Researcher: A cysteine in a loop, apparently one of a zinc-binding set, lies within the site on our target, a TFIIB-type zinc ribbon-containing protein from Methanomicrobia. The binder is a nanobody, and both chains are numbered sequentially.

Target: MEEDFSIEPDEKMIKVCPVCGNSDLYYEAGGYMGMVYHCKNCGYIGSLVVEANEEMIKKIKEDYRSEKDKKNE

Starting design: EVQLVESGGGLVQPGGSLRLSCAASGGTFSTSVYGWFRQAPGKEREFVAAIRVSVVMTAYADSVKGRFTISADNSKNTAYLQMNSLKPEDTAVYYCAKIGPYNDYDWGQGTLVTVSS

Modelled complex:
Amino acid sequence: MEEDFSIEPDEKMIKVCPVCGNSDLYYEAGGYMGMVYHCKNCGYIGSLVVEANEEMIKKIKEDYRSEKDKKNE
Amino acid sequence: EVQLVESGGGLVQPGGSLRLSCAASGGTFSTSVYGWFRQAPGKEREFVAAIRVSVVMTAYADSVKGRFTISADNSKNTAYLQMNSLKPEDTAVYYCAKIGPYNDYDWGQGTLVTVSS
């Protein structure tokens, strides 16, 4: 039984793209940045991945949608 | 169009500390991923640290873990790199970057860190 805030790491965390929140990632060695993750959804390339629960994923996806809307203005 | 300005570089003795700043303008800071990279003379630019601002997740290169800490201050639109226990091999130009989709990186101009006796 858990009474904690919803942002605690545990067994339900998954790896998602820090830019768009999608879990469709692959890992590649090489390039000038070394070992990096690639996001198949938004094309992010970088060394950071977010281990996220459902609430964190929702926040990341909301941020991404908001960022895309501002760029399209 | 985000603009990034690094500051805080300088000359420091081995074992010393420096705090780098990356002030961002022209974009949304809290929804972004920021990274620090460095390039020593004759070498390729390498990853140092990254942070996802609003959910506060971080990553570090193995060579700096335990010595460097990346952080962010939303009220100042600024990312920081606290560098402790500096070594001569940390000597490099340090670059801040905003890391976006489709491999879209926005780079700062760099700040020189020299670690020498």

What surrounds that cysteine?

Modeller: Target C42 leads into the strand G43 to G46, beside the binder's CDR3. Nearby loops expose P18, V19 and L48, and a helix presents D63, E67 and K70 to CDR1 and CDR2. All structures and outcomes here are computed, and none is a measurement of binding.

Researcher: What does the binder gain or lose with T31R and M57S together?

Modeller: This mutant is expected to be a stronger binder and becomes the best design so far. In CDR1, arginine turns a hydrogen bond with target E67 into a salt bridge and reaches S66, though it nears the like charge of K70. In CDR2, serine keeps methionine's contact with target V50 but gives up E51. Binder S54 also loses its hydrogen bond to D63. Neither substitution can take the credit alone.

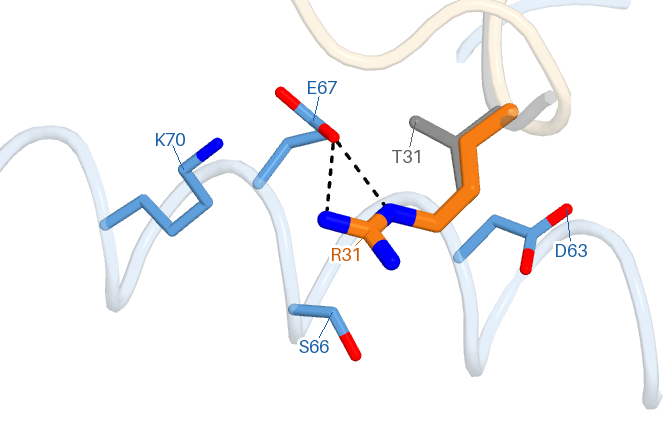
T31R beside target D63, S66, E67 and K70, with the old side chain gray, the new one orange and target residues blue. Each close-up shows one of several predicted models, with close polar atoms joined by dashes; the discussion ignores those that don't recur across predictions.

Researcher: With both carried forward, what about G100I in CDR3?

Modeller: It is predicted to weaken binding. Glycine only grazes target V19 and Y44, and isoleucine finds no steady partner. Its neighbors shift: P101 leaves V19 and Y102 loses its backbone bond to C42, although both gain contact with G43. The loop may need glycine's flexibility.

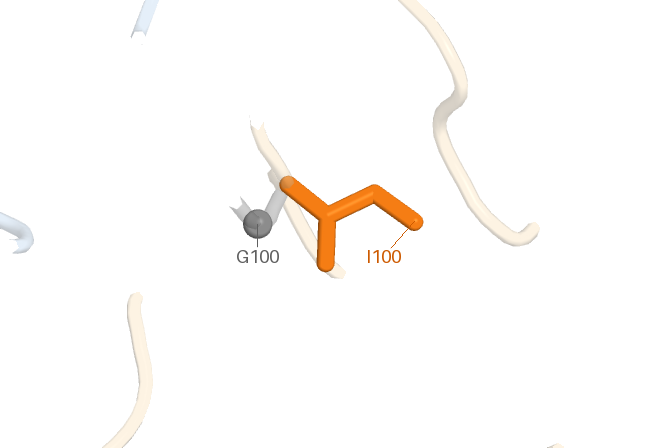
G100I, with no target residue close enough to be drawn.

Researcher: And S57P with P101A?

Modeller: The pair is predicted to destabilize the complex greatly. Proline at 57 still meets target V50, while alanine at 101 keeps C42 but no longer reaches V19. That lost nonpolar contact could matter, as could adding rigidity to CDR2 while removing it from CDR3.

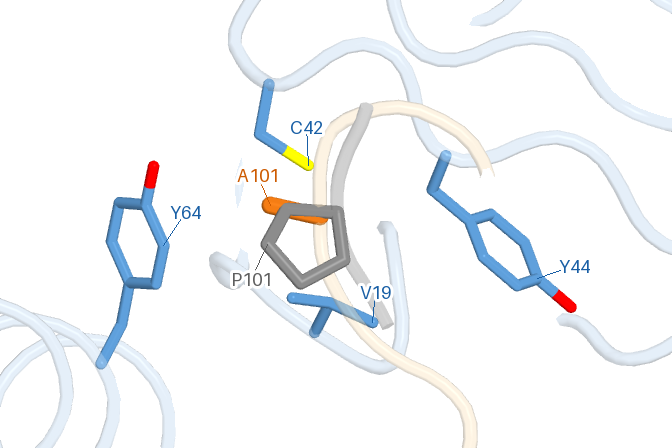
P101A with target V19, C42, Y44 and Y64.

Researcher: How does I99Y fare in CDR3?

Modeller: By the model, it is less likely to bind. Both side chains rest against target Y44, but with tyrosine, binder P101 loses V19 and C42, and N103 loses its backbone bond to G43. Binder K98 gains a salt bridge to E67, apparently too little compensation. The larger ring probably nudges the loop off the strand.

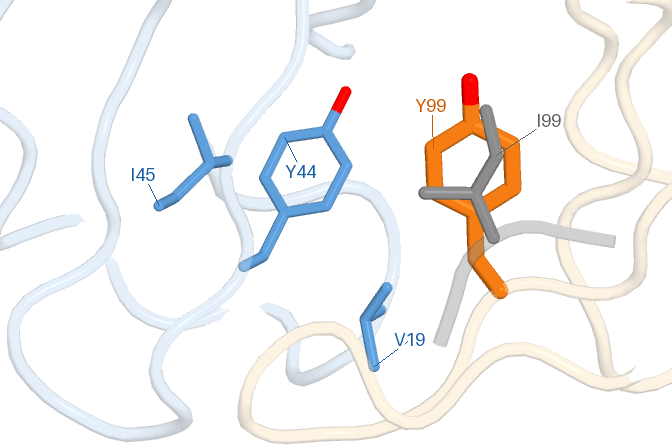
I99Y with target V19, Y44 and I45.

Researcher: What happens with S30G?

Modeller: It is predicted to be harmless, with no benefit either, so serine stays. Either residue at this CDR1 position only brushes target D63, which suggests the hydroxyl contributes little.

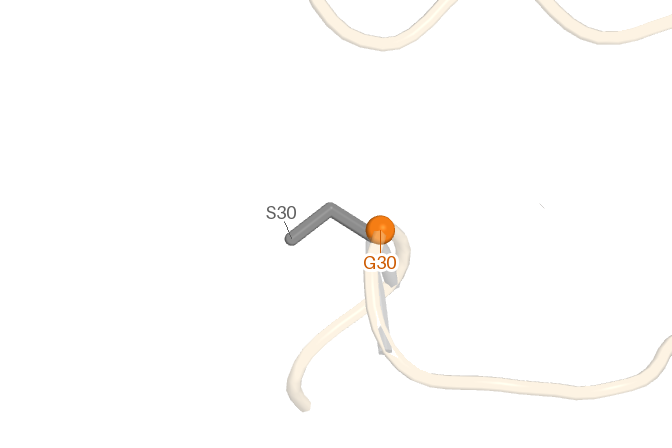
S30G, with no target residue near enough to be shown.

Researcher: And V55Y, in CDR2?

Modeller: That mutant is expected to be a weaker binder. Valine sits against M56 and I60 on the target helix. Tyrosine keeps both and adds K59, and binder K98 gains a salt bridge to E67. These additions don't explain the decline, though a compact side chain may simply fit the helix better.

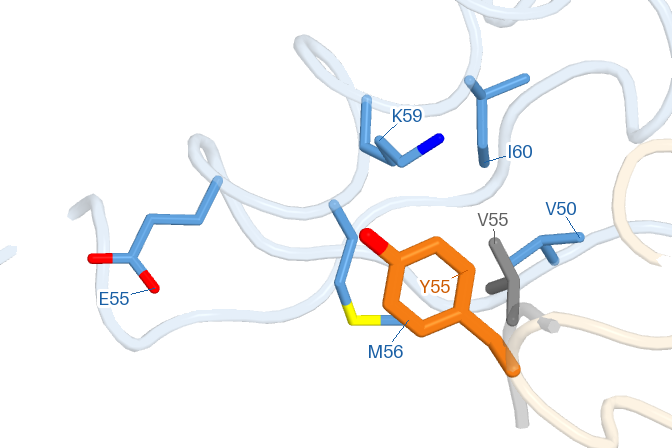
V55Y among target V50, E55, M56, K59 and I60.

Researcher: What does V33T do in CDR1?

Modeller: It is predicted to be very harmful. Threonine keeps valine's contact with target P18 and adds a hydrogen bond to its backbone. But binder R52 stops resting on that proline, R31 loses its salt bridge to E67, and framework F47 leaves S47, even as S54 regains its bond to D63. The side chains are similar in size, so polarity is the likely problem: a hydroxyl may disturb the nonpolar packing around P18.

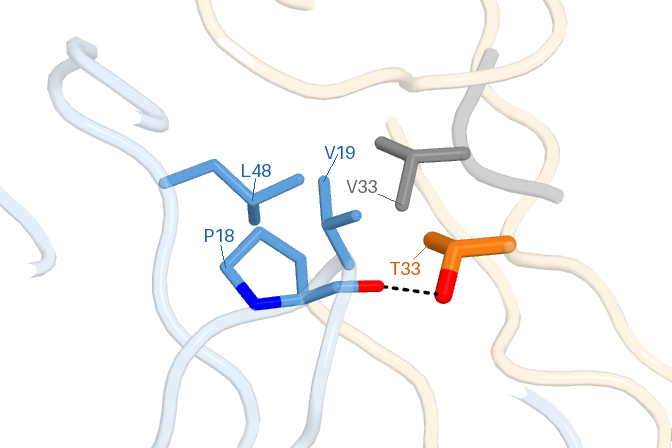
V33T beside target P18, V19 and L48.

Researcher: How about A50S with Y102G?

Modeller: Together they are predicted to leave binding about the same, and neither is kept. In CDR2, serine loosens alanine's contact with target L48. In CDR3, glycine gives up tyrosine's packing against C42, but its backbone bonds to G43 as well as C42. A loss and a gain could be cancelling.

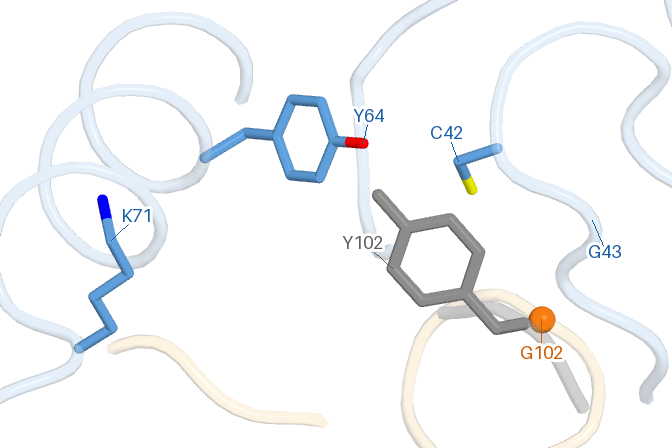
Y102G with target C42, G43, Y64 and K71.

Researcher: What of V56F in the binder's CDR2?

Modeller: The complex is expected to be about as stable as before, and valine stays. Neither side chain makes lasting contact with the target, so the ring presumably has nothing to grip.

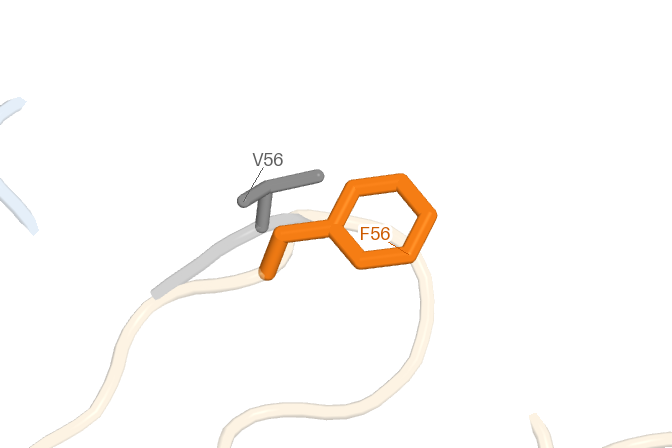
V56F, with no target residue within drawing range.

Researcher: And T58I, in the same loop?

Modeller: This mutant is about as likely to bind, by the model, and is not adopted. Threonine and isoleucine both just skim target L48. Contacts appear elsewhere, including a hydrogen bond from binder S57 to the backbone of V49, without a net benefit.

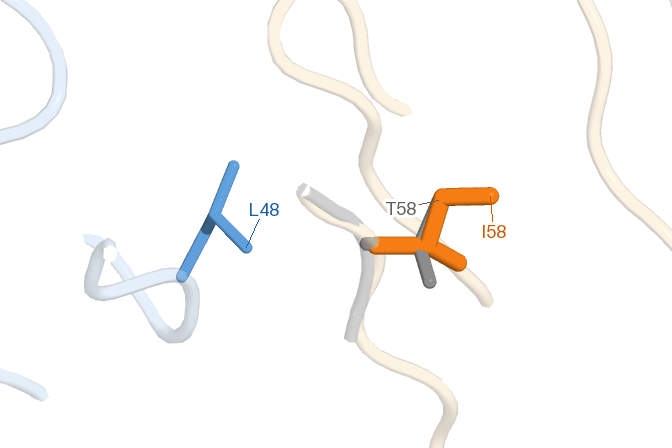
T58I next to target L48.

Researcher: What follows from R31H and R52I together?

Modeller: The result is expected to be a much weaker binder. Histidine still touches target D63 and E67 but forms no salt bridge. Isoleucine in CDR2 lies against P18 and V50, but cannot reproduce arginine's salt bridge to D63 or its hydrogen bond to the P18 backbone. Removing positive charge opposite an acidic helix is a plausible cause, though the blame can't be divided here.

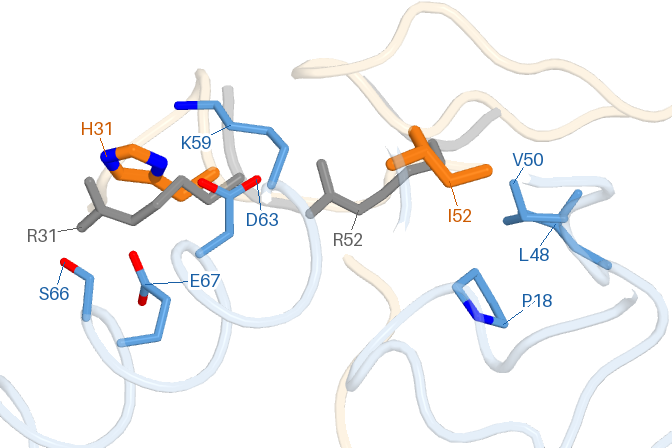
R31H and R52I with target P18, L48, V50, K59, D63, S66 and E67.

Researcher: How does Y102N compare?

Modeller: It is predicted to stabilize the complex and becomes the best design so far. Tyrosine's packing against target C42 disappears, while the binder's backbone now bonds to both C42 and G43. A smaller residue may let the backbones pair more easily. Glycine makes the same bonds without a net gain, but it comes with A50S, so the comparison is imperfect.

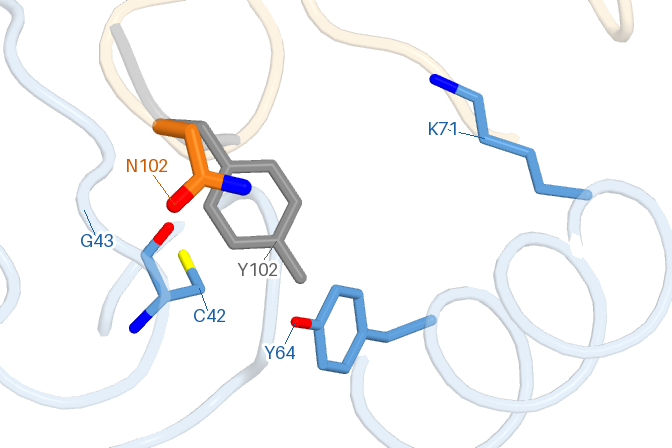
Y102N with target C42, G43, Y64 and K71.

Researcher: On that background, what about A59M with I99Y?

Modeller: By the model, this mutant is far less likely to bind. Methionine in CDR2 adds target S47 to alanine's contact with L48. Tyrosine again meets Y44, and binder P101 again loses V19. Since I99Y is unfavorable alone, it probably contributes. Methionine may add crowding, but it is not tested separately.

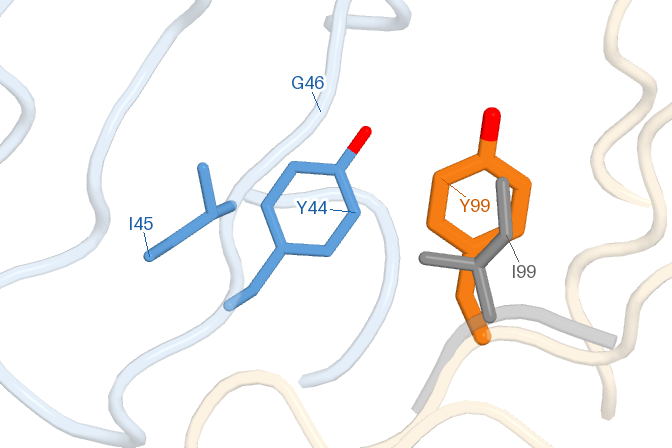
I99Y beside target Y44, I45 and G46.

Researcher: And Y105W in CDR3?

Modeller: A weaker binder is expected. Tyrosine donates a hydrogen bond to the backbone of target I45, whereas tryptophan makes only glancing contact with I45 and M33. The hydroxyl seems to provide an anchor that a larger ring cannot replace.

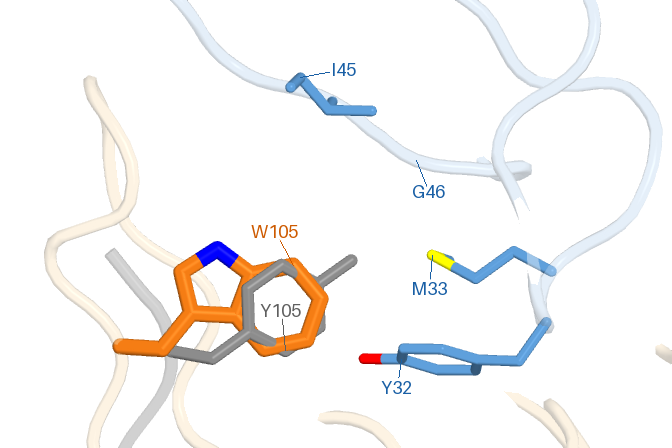
Y105W with target Y32, M33, I45 and G46.

Researcher: What if R31T restores the original threonine?

Modeller: It is predicted to be harmless but no help, so arginine stays. The salt bridge to target E67 reverts to a hydrogen bond, contact with D63 remains, and the like-charge encounter with K70 goes away. These effects may balance. This hints that M57S supplies the earlier gain, although the background now includes N102.

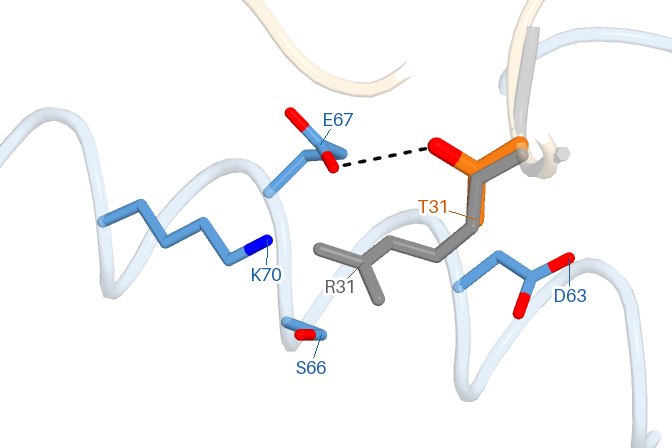
R31T facing target D63, S66, E67 and K70.

Researcher: How does R52K do?

Modeller: It is predicted to strengthen binding, making this the best design so far. Lysine preserves arginine's salt bridge to target D63, its contact with P18 and its bond to that residue's backbone, and also reaches I60. Binder S54 regains its hydrogen bond to D63, and S54 and V55 both meet K59. The slimmer charged group may let CDR2 settle closer to the helix.

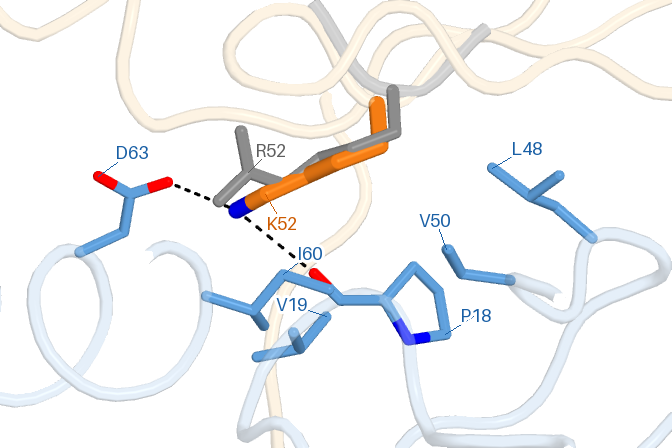
R52K among target P18, V19, L48, V50, I60 and D63.

Researcher: With lysine in place, what about S54F?

Modeller: That is predicted to weaken binding sharply. Phenylalanine keeps serine's contact with target K59 but cannot hydrogen-bond to D63. CDR1 shifts too: T28 leaves E67 and K70, while R31 leaves S66 and gains a salt bridge to D63. Earlier designs manage without the serine's bond, so bulk beside the charged helix is probably part of the cost.

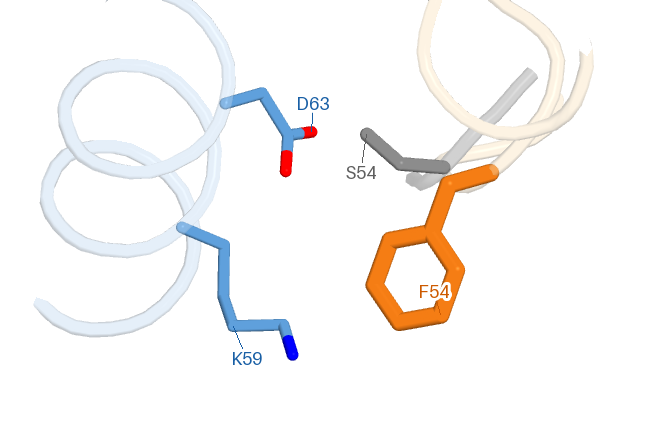
S54F beside target K59 and D63.

Researcher: Which design comes out best overall?

Modeller: The one carrying T31R, R52K, M57S and Y102N. It is expected to be a much stronger binder than the starting design, and its interface is predicted with confidence.

Final design: EVQLVESGGGLVQPGGSLRLSCAASGGTFSRSVYGWFRQAPGKEREFVAAIKVSVVSTAYADSVKGRFTISADNSKNTAYLQMNSLKPEDTAVYYCAKIGPNNDYDWGQGTLVTVSS

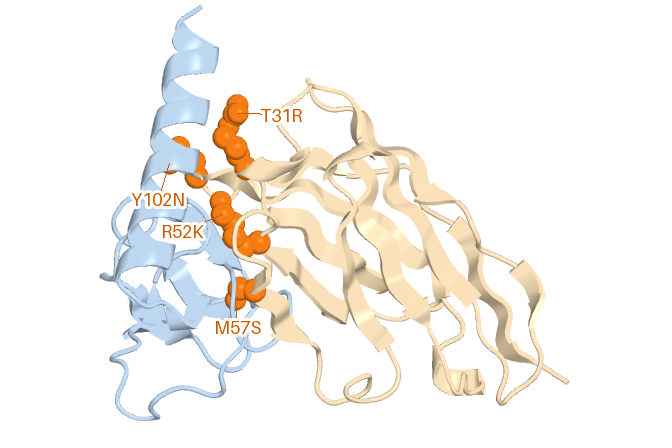
The whole final complex, with the target pale blue, the binder pale orange and side chains that differ from the start as orange spheres.

Researcher: So what does this target want from a binder?

Modeller: At the helix, the predictions favor lysine at binder position 52, bridging target D63 and the P18 backbone, with a small polar S54 and a compact nonpolar V55 beside it. Position 31 can meet E67 with either arginine or threonine. The nonpolar loop residues suit small nonpolar partners: binder V33 against P18, and apparently A50 and A59 against L48, with serine at 57 next to V50.

Along the target strand, they favor a CDR3 that keeps I99 against Y44, glycine at 100 and P101 against V19 and C42. Binder N102 and N103 pair with the backbone at C42 and G43, and Y105 bonds to the backbone of I45. Positions 30, 56 and 58 tolerate the substitutions tried but gain nothing. The predictions argue against a hydroxyl at 33, removing the positive charges at 31 and 52 together, and added bulk at 54, 55, 99, 100 or 105.